# Side-chain changes in a nanobody modelled against UPF0147 protein GXO28_07170

The target was UPF0147 protein GXO28_07170 from Methanopyri.

Target sequence: MTDYSQIFEQCRQLLDERIIQDDQIPRNVRRAAKKAIEILEDEGQSPGVRASTAISTLEEVVNDQNTPEYARPVLLQVIAALEQVRDEV

Starting nanobody, numbered sequentially along the chain: QVQLQESGGGLVQAGDSLRLSCAASGRTFSILIMGWFRQAPGKEREFVAGIEWLTGSTHYADFVKGRFTISRDNVKNTVYLQMNSLKPEDTAVYYCAADKNGDGIYTPSAFNYWGQGTQVTVSS

In silico complex, binder last:
Amino acid sequence: MTDYSQIFEQCRQLLDERIIQDDQIPRNVRRAAKKAIEILEDEGQSPGVRASTAISTLEEVVNDQNTPEYARPVLLQVIAALEQVRDEV
Amino acid sequence: QVQLQESGGGLVQAGDSLRLSCAASGRTFSILIMGWFRQAPGKEREFVAGIEWLTGSTHYADFVKGRFTISRDNVKNTVYLQMNSLKPEDTAVYYCAADKNGDGIYTPSAFNYWGQGTQVTVSS
């Protein structure tokens, strides 16, 4: 049985540590990560909706030319993990 | 500030199996990738197997040919390498590695944290 609250918490921690806390990452990318966390924490929505909306938010910045190359693998792995949750619910 | 501790190495006969463990401690929530590398005497350190921490997706070097399996336990912050059908060519020091700010690829330069290594010796 998938524990999507555990997966969402792991995504939040990774986004905070590797994206939000890194002030060398552009503000729009850090803001997208913060918004994604808020979306994942919105317990008023189903896990599938939370995962889908967070994915869309992160996809807006993953290919942005100003996104540092070292940040892309972090964003892509979070997106892939959220896709697993979305696809199972 | 991630610490890695390997265990499970030893001396075995060709055809035997071994299971290596790597326990991670410290700021483990920032790990993106963990992997196993090996270094035989006189050779460069080479990739063996890797695992993406969140998704569990695995990658293997071609020489593994289905003999080794990497797995993870995110609750225990531990990665395993199950090595089956061992050959004398597998003799090496096996290193556990984890990245912190790597580029997400399976090269030694992508990994910031390394264990001290565990010796695997396979006699014919």

All structures and outcomes described here were computed, and none was tested by experiment.

## 1. Positions 53, 54 and 103

The first mutant changed the nanobody's tryptophan 53 and leucine 54, both in CDR2, to phenylalanine, and aspartate 103 in CDR3 to glutamate. In the starting design, which served as the reference, Trp53 and Leu54 made backbone hydrogen bonds to target Gln77. Leu54 also packed against target Cys11, Leu14, Gln77, Val78 and Ala81, while Asp103 grazed Pro73.

These changes severely undermined the predicted interaction. The mutant could not be placed reliably on the target. A rigid ring may have been too large for the site of Leu54, although any of the changes could have contributed.

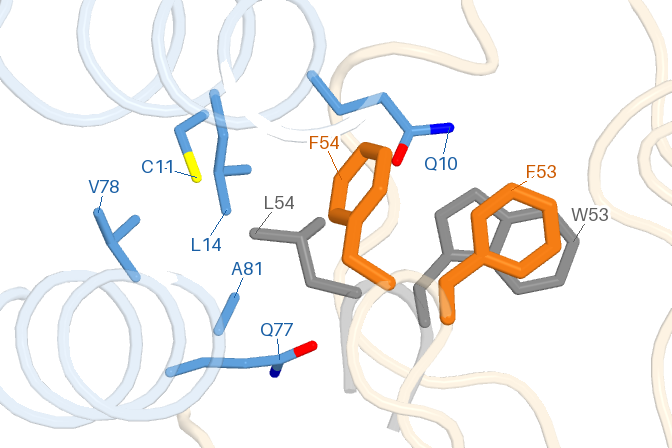
Leucine 54 and tryptophan 53 to phenylalanine, laid onto the reference pose near target Cys11, Leu14, Gln77 and Val78, with old side chains gray, new ones orange and target residues blue. These views use one predicted model apiece and draw its polar contacts as dashes; the text counts only contacts that most of the models share.

## 2. Positions 54, 102 and 104

Leucine 54 was changed to valine, glycine 102 to serine and glycine 104 to aspartate. Leu54 filled a largely hydrophobic patch, whereas the CDR3 glycines only brushed the target, Gly102 at Arg18 and Tyr70 and Gly104 at Pro73.

Predicted affinity went down, and no dependable pose emerged. The shorter valine may have underfilled the patch, or replacing the glycines may have restricted the loop.

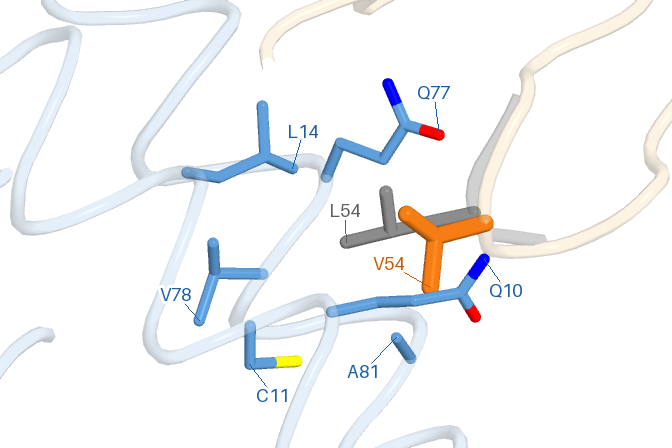
Leucine 54 to valine, with target Cys11, Leu14, Val78 and Ala81.

## 3. Position 32

Leucine 32 in CDR1 was changed to histidine. It had packed against target Pro73, Val74 and Gln77, with a backbone hydrogen bond to the last.

The outcome for predicted engagement was a large loss, and the binding mode became uncertain. As the only change, histidine was responsible, probably because its flat, polar ring matched the nonpolar proline and valine less well than leucine did.

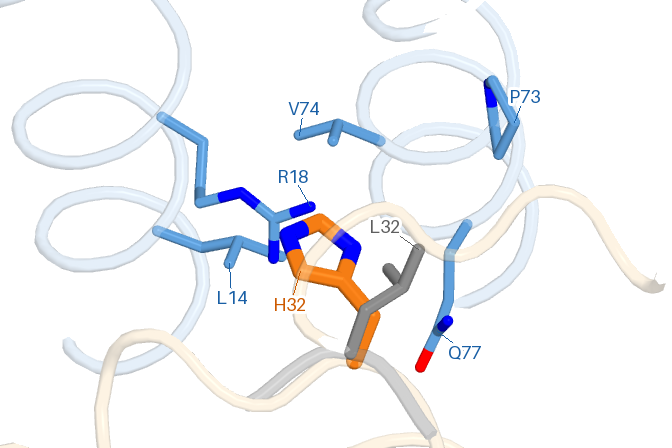
Leucine 32 to histidine, laid onto the reference pose beside target Pro73, Val74 and Gln77.

## 4. Positions 54, 55 and 101

This mutant changed leucine 54 to valine, threonine 55 to aspartate and asparagine 101 to tryptophan. Next to the Leu54 patch, Thr55 rested on target Ala80 and Ala81 and made a backbone hydrogen bond to Gln84. In CDR3, Asn101 hydrogen-bonded to target Arg18.

With these changes, the nanobody likely ranked far below the reference as a binder. No convincing complex was obtained. A carboxylate against alanines, a shortened residue 54 and the loss of the asparagine amide were all plausible causes.

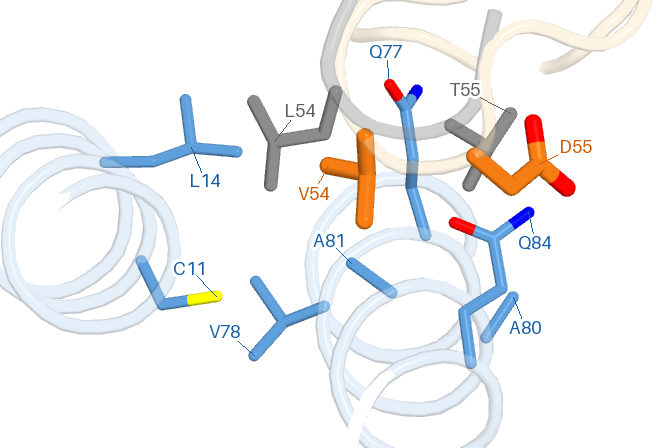
Leucine 54 to valine and threonine 55 to aspartate, laid onto the reference pose near target Val78, Ala80, Ala81 and Gln84.

## 5. Positions 32 and 52

Leucine 32 was changed to isoleucine and glutamate 52, in CDR2, to threonine. Both original residues packed against target Gln77, and Leu32 also covered Pro73 and Val74.

Due to this pair, the modelled interaction was greatly weakened and the pose was left unresolved. Both replacements branch close to the backbone, which may have spoiled the fit around Gln77 even though isoleucine is as hydrophobic as leucine.

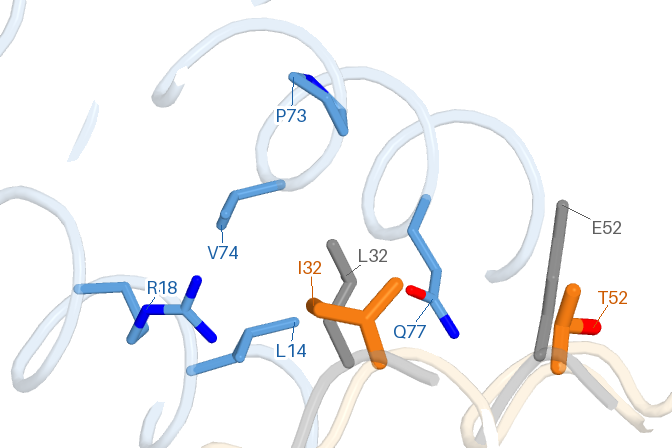
Leucine 32 to isoleucine and glutamate 52 to threonine, with target Pro73, Val74 and Gln77.

## 6. Position 52

Glutamate 52, which lay against target Gln77, was changed to phenylalanine.

Predicted affinity went up, and this mutant became the reference. Phe52 still packed on Gln77, and the nanobody's Thr55 gained packing and a hydrogen bond with that residue. Leu32 and Trp53 lost their backbone hydrogen bonds to it, and Leu54 lost contact with target Leu14. The ring probably offered the glutamine a broader surface without the cost of burying a charge.

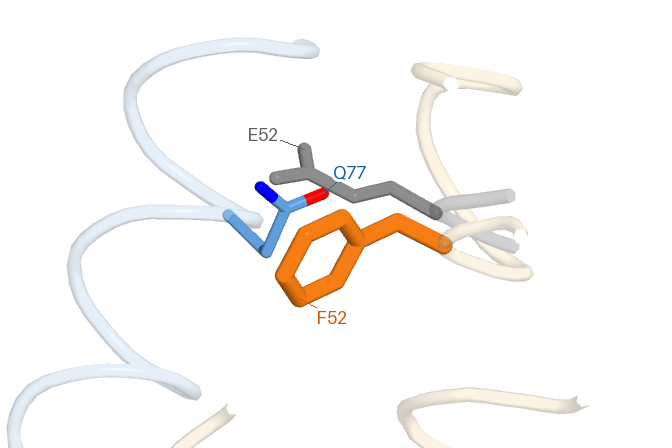
Glutamate 52 to phenylalanine, with target Gln77.

## 7. Positions 29 and 54

Phenylalanine 29 in CDR1 was changed to asparagine and leucine 54 to tyrosine. Phe29 had lain across target Gln13 and Glu17, while Leu54 now contacted Gln10, Cys11, Gln77, Val78 and Ala81.

The result for modelled engagement was a heavy loss, with no trustworthy pose. Asparagine offered less packing surface, and tyrosine may have crowded the hydrophobic patch.

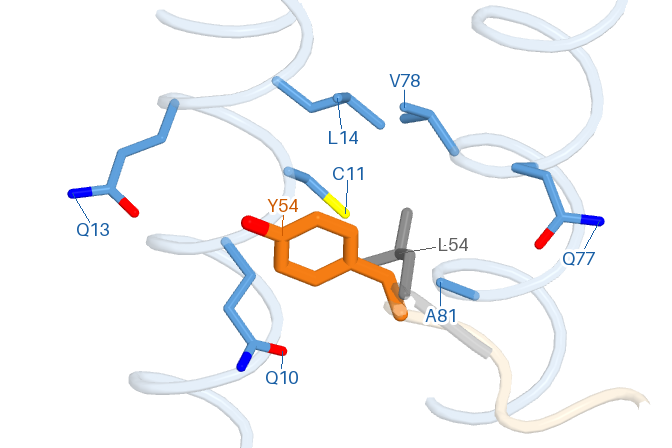
Leucine 54 to tyrosine, laid onto the reference pose near target Gln10, Cys11, Val78 and Ala81.

## 8. Positions 29 and 54

Next, phenylalanine 29 was changed to tyrosine and leucine 54 to tryptophan, again altering the contacts with target Gln13 and Glu17 and with the patch around Val78.

This mutant likely ranked well below the reference and could not be positioned with confidence. Since tyrosine preserved the ring at 29, the bulk of tryptophan was the likelier cause, though it was not tested alone.

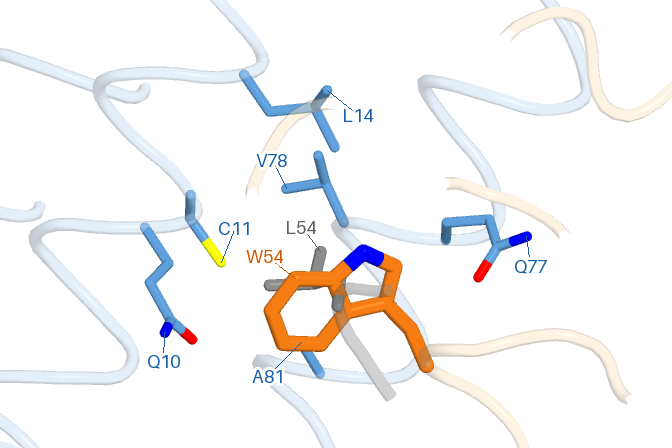
Leucine 54 to tryptophan, with target Cys11, Leu14, Val78 and Ala81.

## 9. Positions 30 and 99

Serine 30 in CDR1 was changed to aspartate and aspartate 99 in CDR3 to arginine. Ser30 had packed against target Glu17 and made a backbone hydrogen bond to Arg18, which Asp99 touched only lightly in this reference.

The predicted strength of the interaction was essentially undisturbed, and the reference was kept. The pose, however, was different, with Asp30 grazing target Lys34 and Arg99 grazing Glu41. Like charges near Glu17 and Arg18 may have disfavored the original site, but such faint new contacts did not explain the similar ranking.

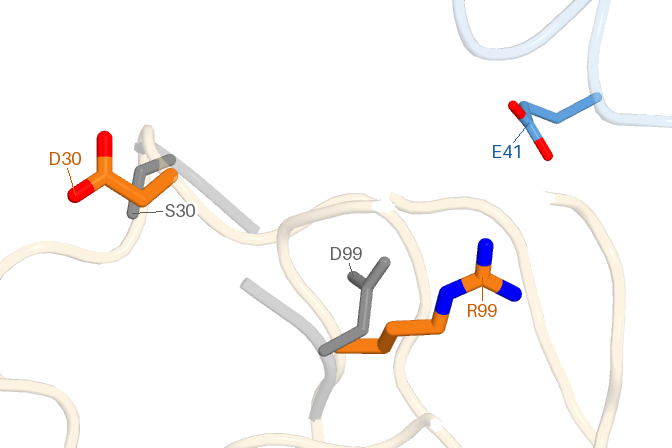
Serine 30 to aspartate and aspartate 99 to arginine, with the old nanobody laid onto the new pose near target Glu41.

## 10. Positions 29, 30 and 55

Phenylalanine 29 was changed to arginine, serine 30 to isoleucine and threonine 55 to glutamine. Phe29 and Ser30 had both contacted target Glu17, while Thr55 hydrogen-bonded to Gln77 and packed against it, Ala80 and Ala81.

Predicted affinity fell steeply, and no reliable pose remained. Although arginine could in principle pair with Glu17, the lost ring or the larger residues at 30 and 55 may have outweighed any benefit.

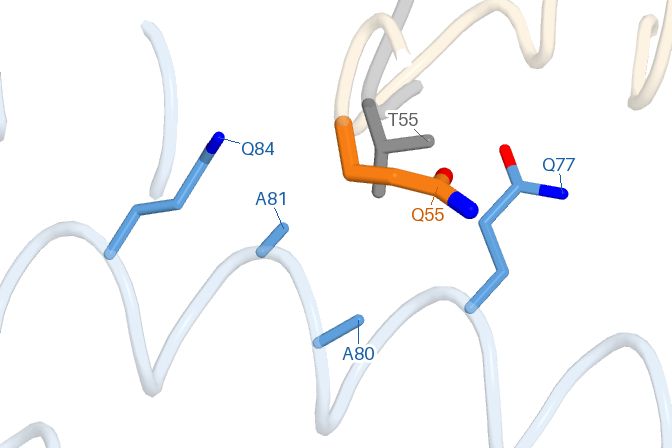
Threonine 55 to glutamine, with target Gln77, Ala80, Ala81 and Gln84.

## 11. Position 55

Threonine 55, seated against target Gln77, Ala80 and Ala81, was changed to tryptophan.

The outcome was a large loss of predicted engagement, without a credible binding mode. The indole probably could neither fit so close to the target helix nor reproduce the threonine's hydrogen bond.

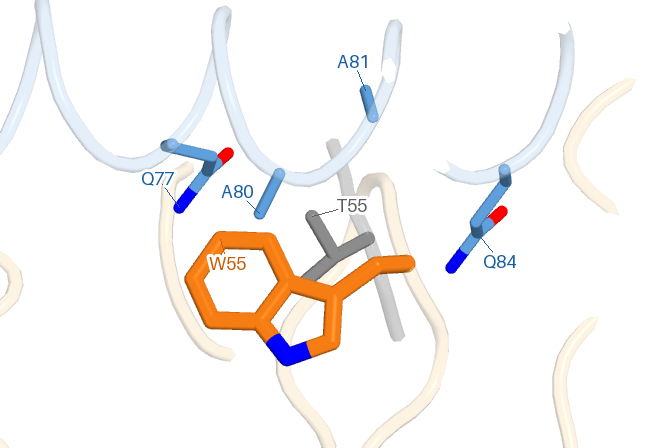
Threonine 55 to tryptophan, with target Gln77, Ala80 and Ala81.

## 12. Position 32

Leucine 32, which packed against target Pro73, Val74 and Gln77, was changed to glycine.

With glycine, the nanobody likely ranked far below the reference, and its placement was uncertain. Removing the side chain presumably left a gap. Together with the histidine mutant, this suggested a need for well-shaped nonpolar packing here.

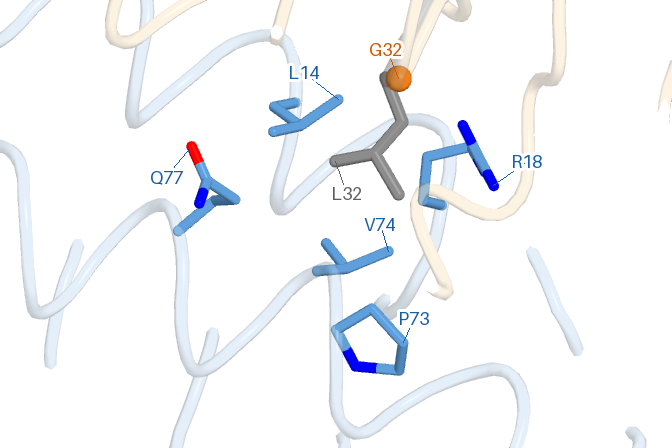
Leucine 32 to glycine, laid onto the reference pose beside target Pro73, Val74 and Gln77.

## 13. Positions 53 and 103

Tryptophan 53 was changed to leucine and aspartate 103 to glycine. Trp53 no longer made a persistent target contact, and Asp103 only skimmed target Pro73.

These changes reinforced the predicted interaction, and both were carried into a new reference. Leu53 also lacked a lasting contact, and Gly103 brushed target Tyr70 and Pro73, but the nanobody's Leu54 regained its packing on target Leu14. A smaller neighbor may have let Leu54 settle, though neither change could be credited alone.

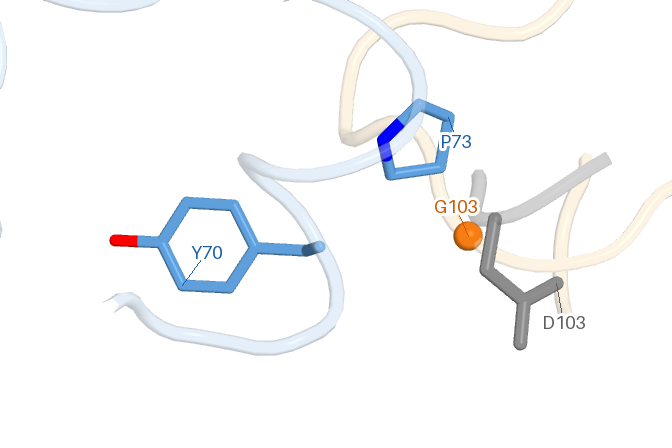
Aspartate 103 to glycine, with target Tyr70 and Pro73.

## 14. Positions 32 and 55

Leucine 32 was changed to tyrosine and threonine 55 to leucine. They had flanked target Gln77, with Leu32 toward Pro73 and Val74 and Thr55 toward Ala80 and Ala81.

Predicted affinity dropped sharply, and the nanobody adopted another pose. Tyr32 packed against target Lys34, Ile37 and Glu38, and Leu55 against Lys35, Glu38 and Ile39, with a backbone hydrogen bond to Glu38. The larger side chains probably no longer fitted the original site.

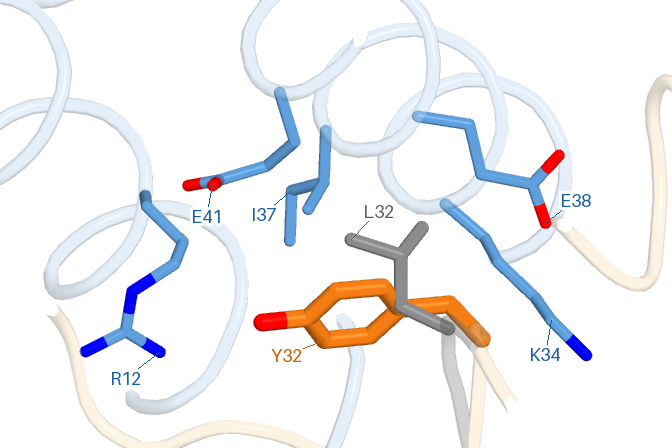
Leucine 32 to tyrosine, with the old nanobody laid onto the new pose near target Lys34, Ile37 and Glu38.

## 15. Positions 52, 53 and 104

Phenylalanine 52 was changed to isoleucine, leucine 53 back to tryptophan and glycine 104 to asparagine. Of these, only Phe52 had consistently touched the target, at Gln77.

Modelled engagement suffered a large loss, and no pose could be trusted. Trp53 had been tolerated earlier, so losing the ring at 52 or the flexibility of Gly104 seemed the likelier cause.

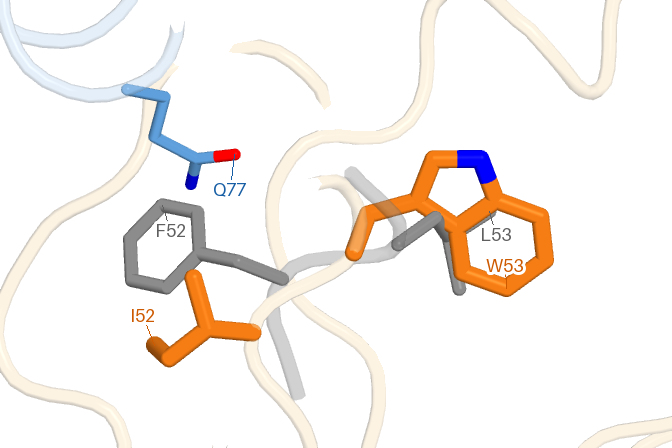
Phenylalanine 52 to isoleucine and leucine 53 to tryptophan, with target Gln77.

## 16. Positions 102, 103 and 105

In CDR3, glycine 102 was changed to tyrosine, glycine 103 back to aspartate and isoleucine 105 to arginine. Gly102 had grazed target Arg18 and Tyr70, Gly103 had grazed Tyr70 and Pro73, and Ile105 had no stable contact.

With these changes, the nanobody likely ranked far above the reference, which it replaced. Tyr102 packed on target Pro73, and the nanobody's Asn101 gained packing on target Tyr70. Arg105 made no persistent contact, and Asp103 lay near the like charge of target Glu69. Aromatic rings pack well against proline, making Tyr102 a plausible but unisolated source of the gain. The return of aspartate also suggested that glycine was not essential at 103.

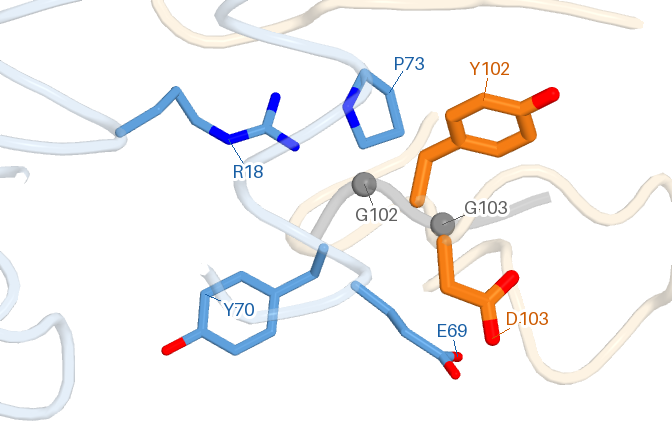
Glycine 102 to tyrosine and glycine 103 to aspartate, with target Arg18, Glu69, Tyr70 and Pro73.

## 17. Positions 29 and 31

Phenylalanine 29 and isoleucine 31, both in CDR1, were changed to leucine. Phe29 had spanned target Gln13 and Glu17, while Ile31 lightly touched Leu14 and Arg18.

Due to these changes, the predicted interaction was undermined, and the reference stood. Leu31 kept the same faint contacts, but Leu29 packed only on Gln13. Losing the contact with Glu17 was the more likely cause.

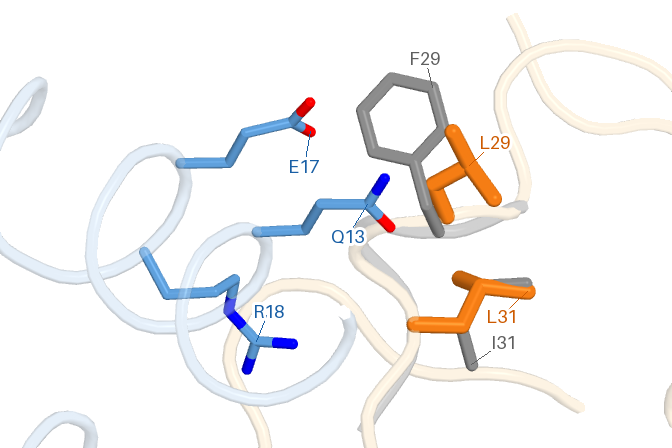
Phenylalanine 29 and isoleucine 31 to leucine, with target Gln13, Glu17 and Arg18.

## The final design and what the predictions favor

Mutant 16 was the best design, with a confidently modelled interface and a predicted ranking far above the start. It differed from the starting nanobody by Phe52, Leu53, Tyr102 and Arg105.

Final sequence: QVQLQESGGGLVQAGDSLRLSCAASGRTFSILIMGWFRQAPGKEREFVAGIFLLTGSTHYADFVKGRFTISRDNVKNTVYLQMNSLKPEDTAVYYCAADKNYDGRYTPSAFNYWGQGTQVTVSS

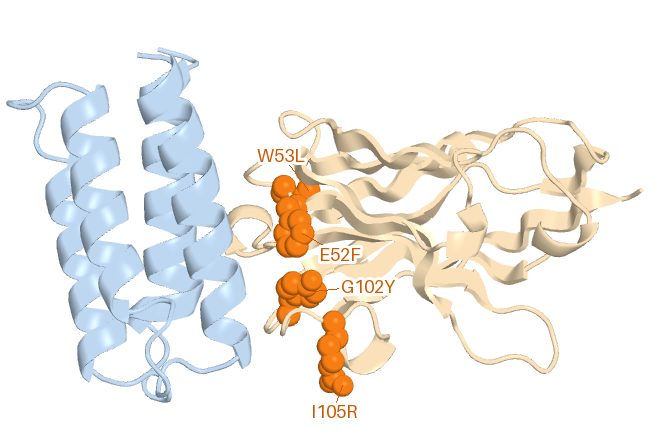
The final complex, with the target pale blue, the nanobody pale orange and side chains that differ from the start as orange spheres.

The predictions favored closely fitted packing on the target's helices around Gln77. This meant leucine at nanobody position 32 against Pro73 and Val74, phenylalanine at 52 against Gln77, and a small, hydrogen-bonding threonine at 55 beside Ala80 and Ala81. Leucine was also favored at 54, in the patch around Cys11, Leu14 and Val78, although it was never changed alone.

Around this core, the best model placed Phe29 across target Gln13 and Glu17, Asn101 on Tyr70 and Tyr102 on Pro73. Nanobody Arg27 and Asp99 formed salt bridges with target Glu17 and Arg18, respectively, and Ser30 and Lys100 made backbone hydrogen bonds to Arg18.

The predictions argued most directly against histidine or glycine at 32 and tryptophan at 55. On the weaker evidence of combined changes, they also advised against aromatic rings or valine at 54, threonine or isoleucine at 52, and loss of the ring at 29.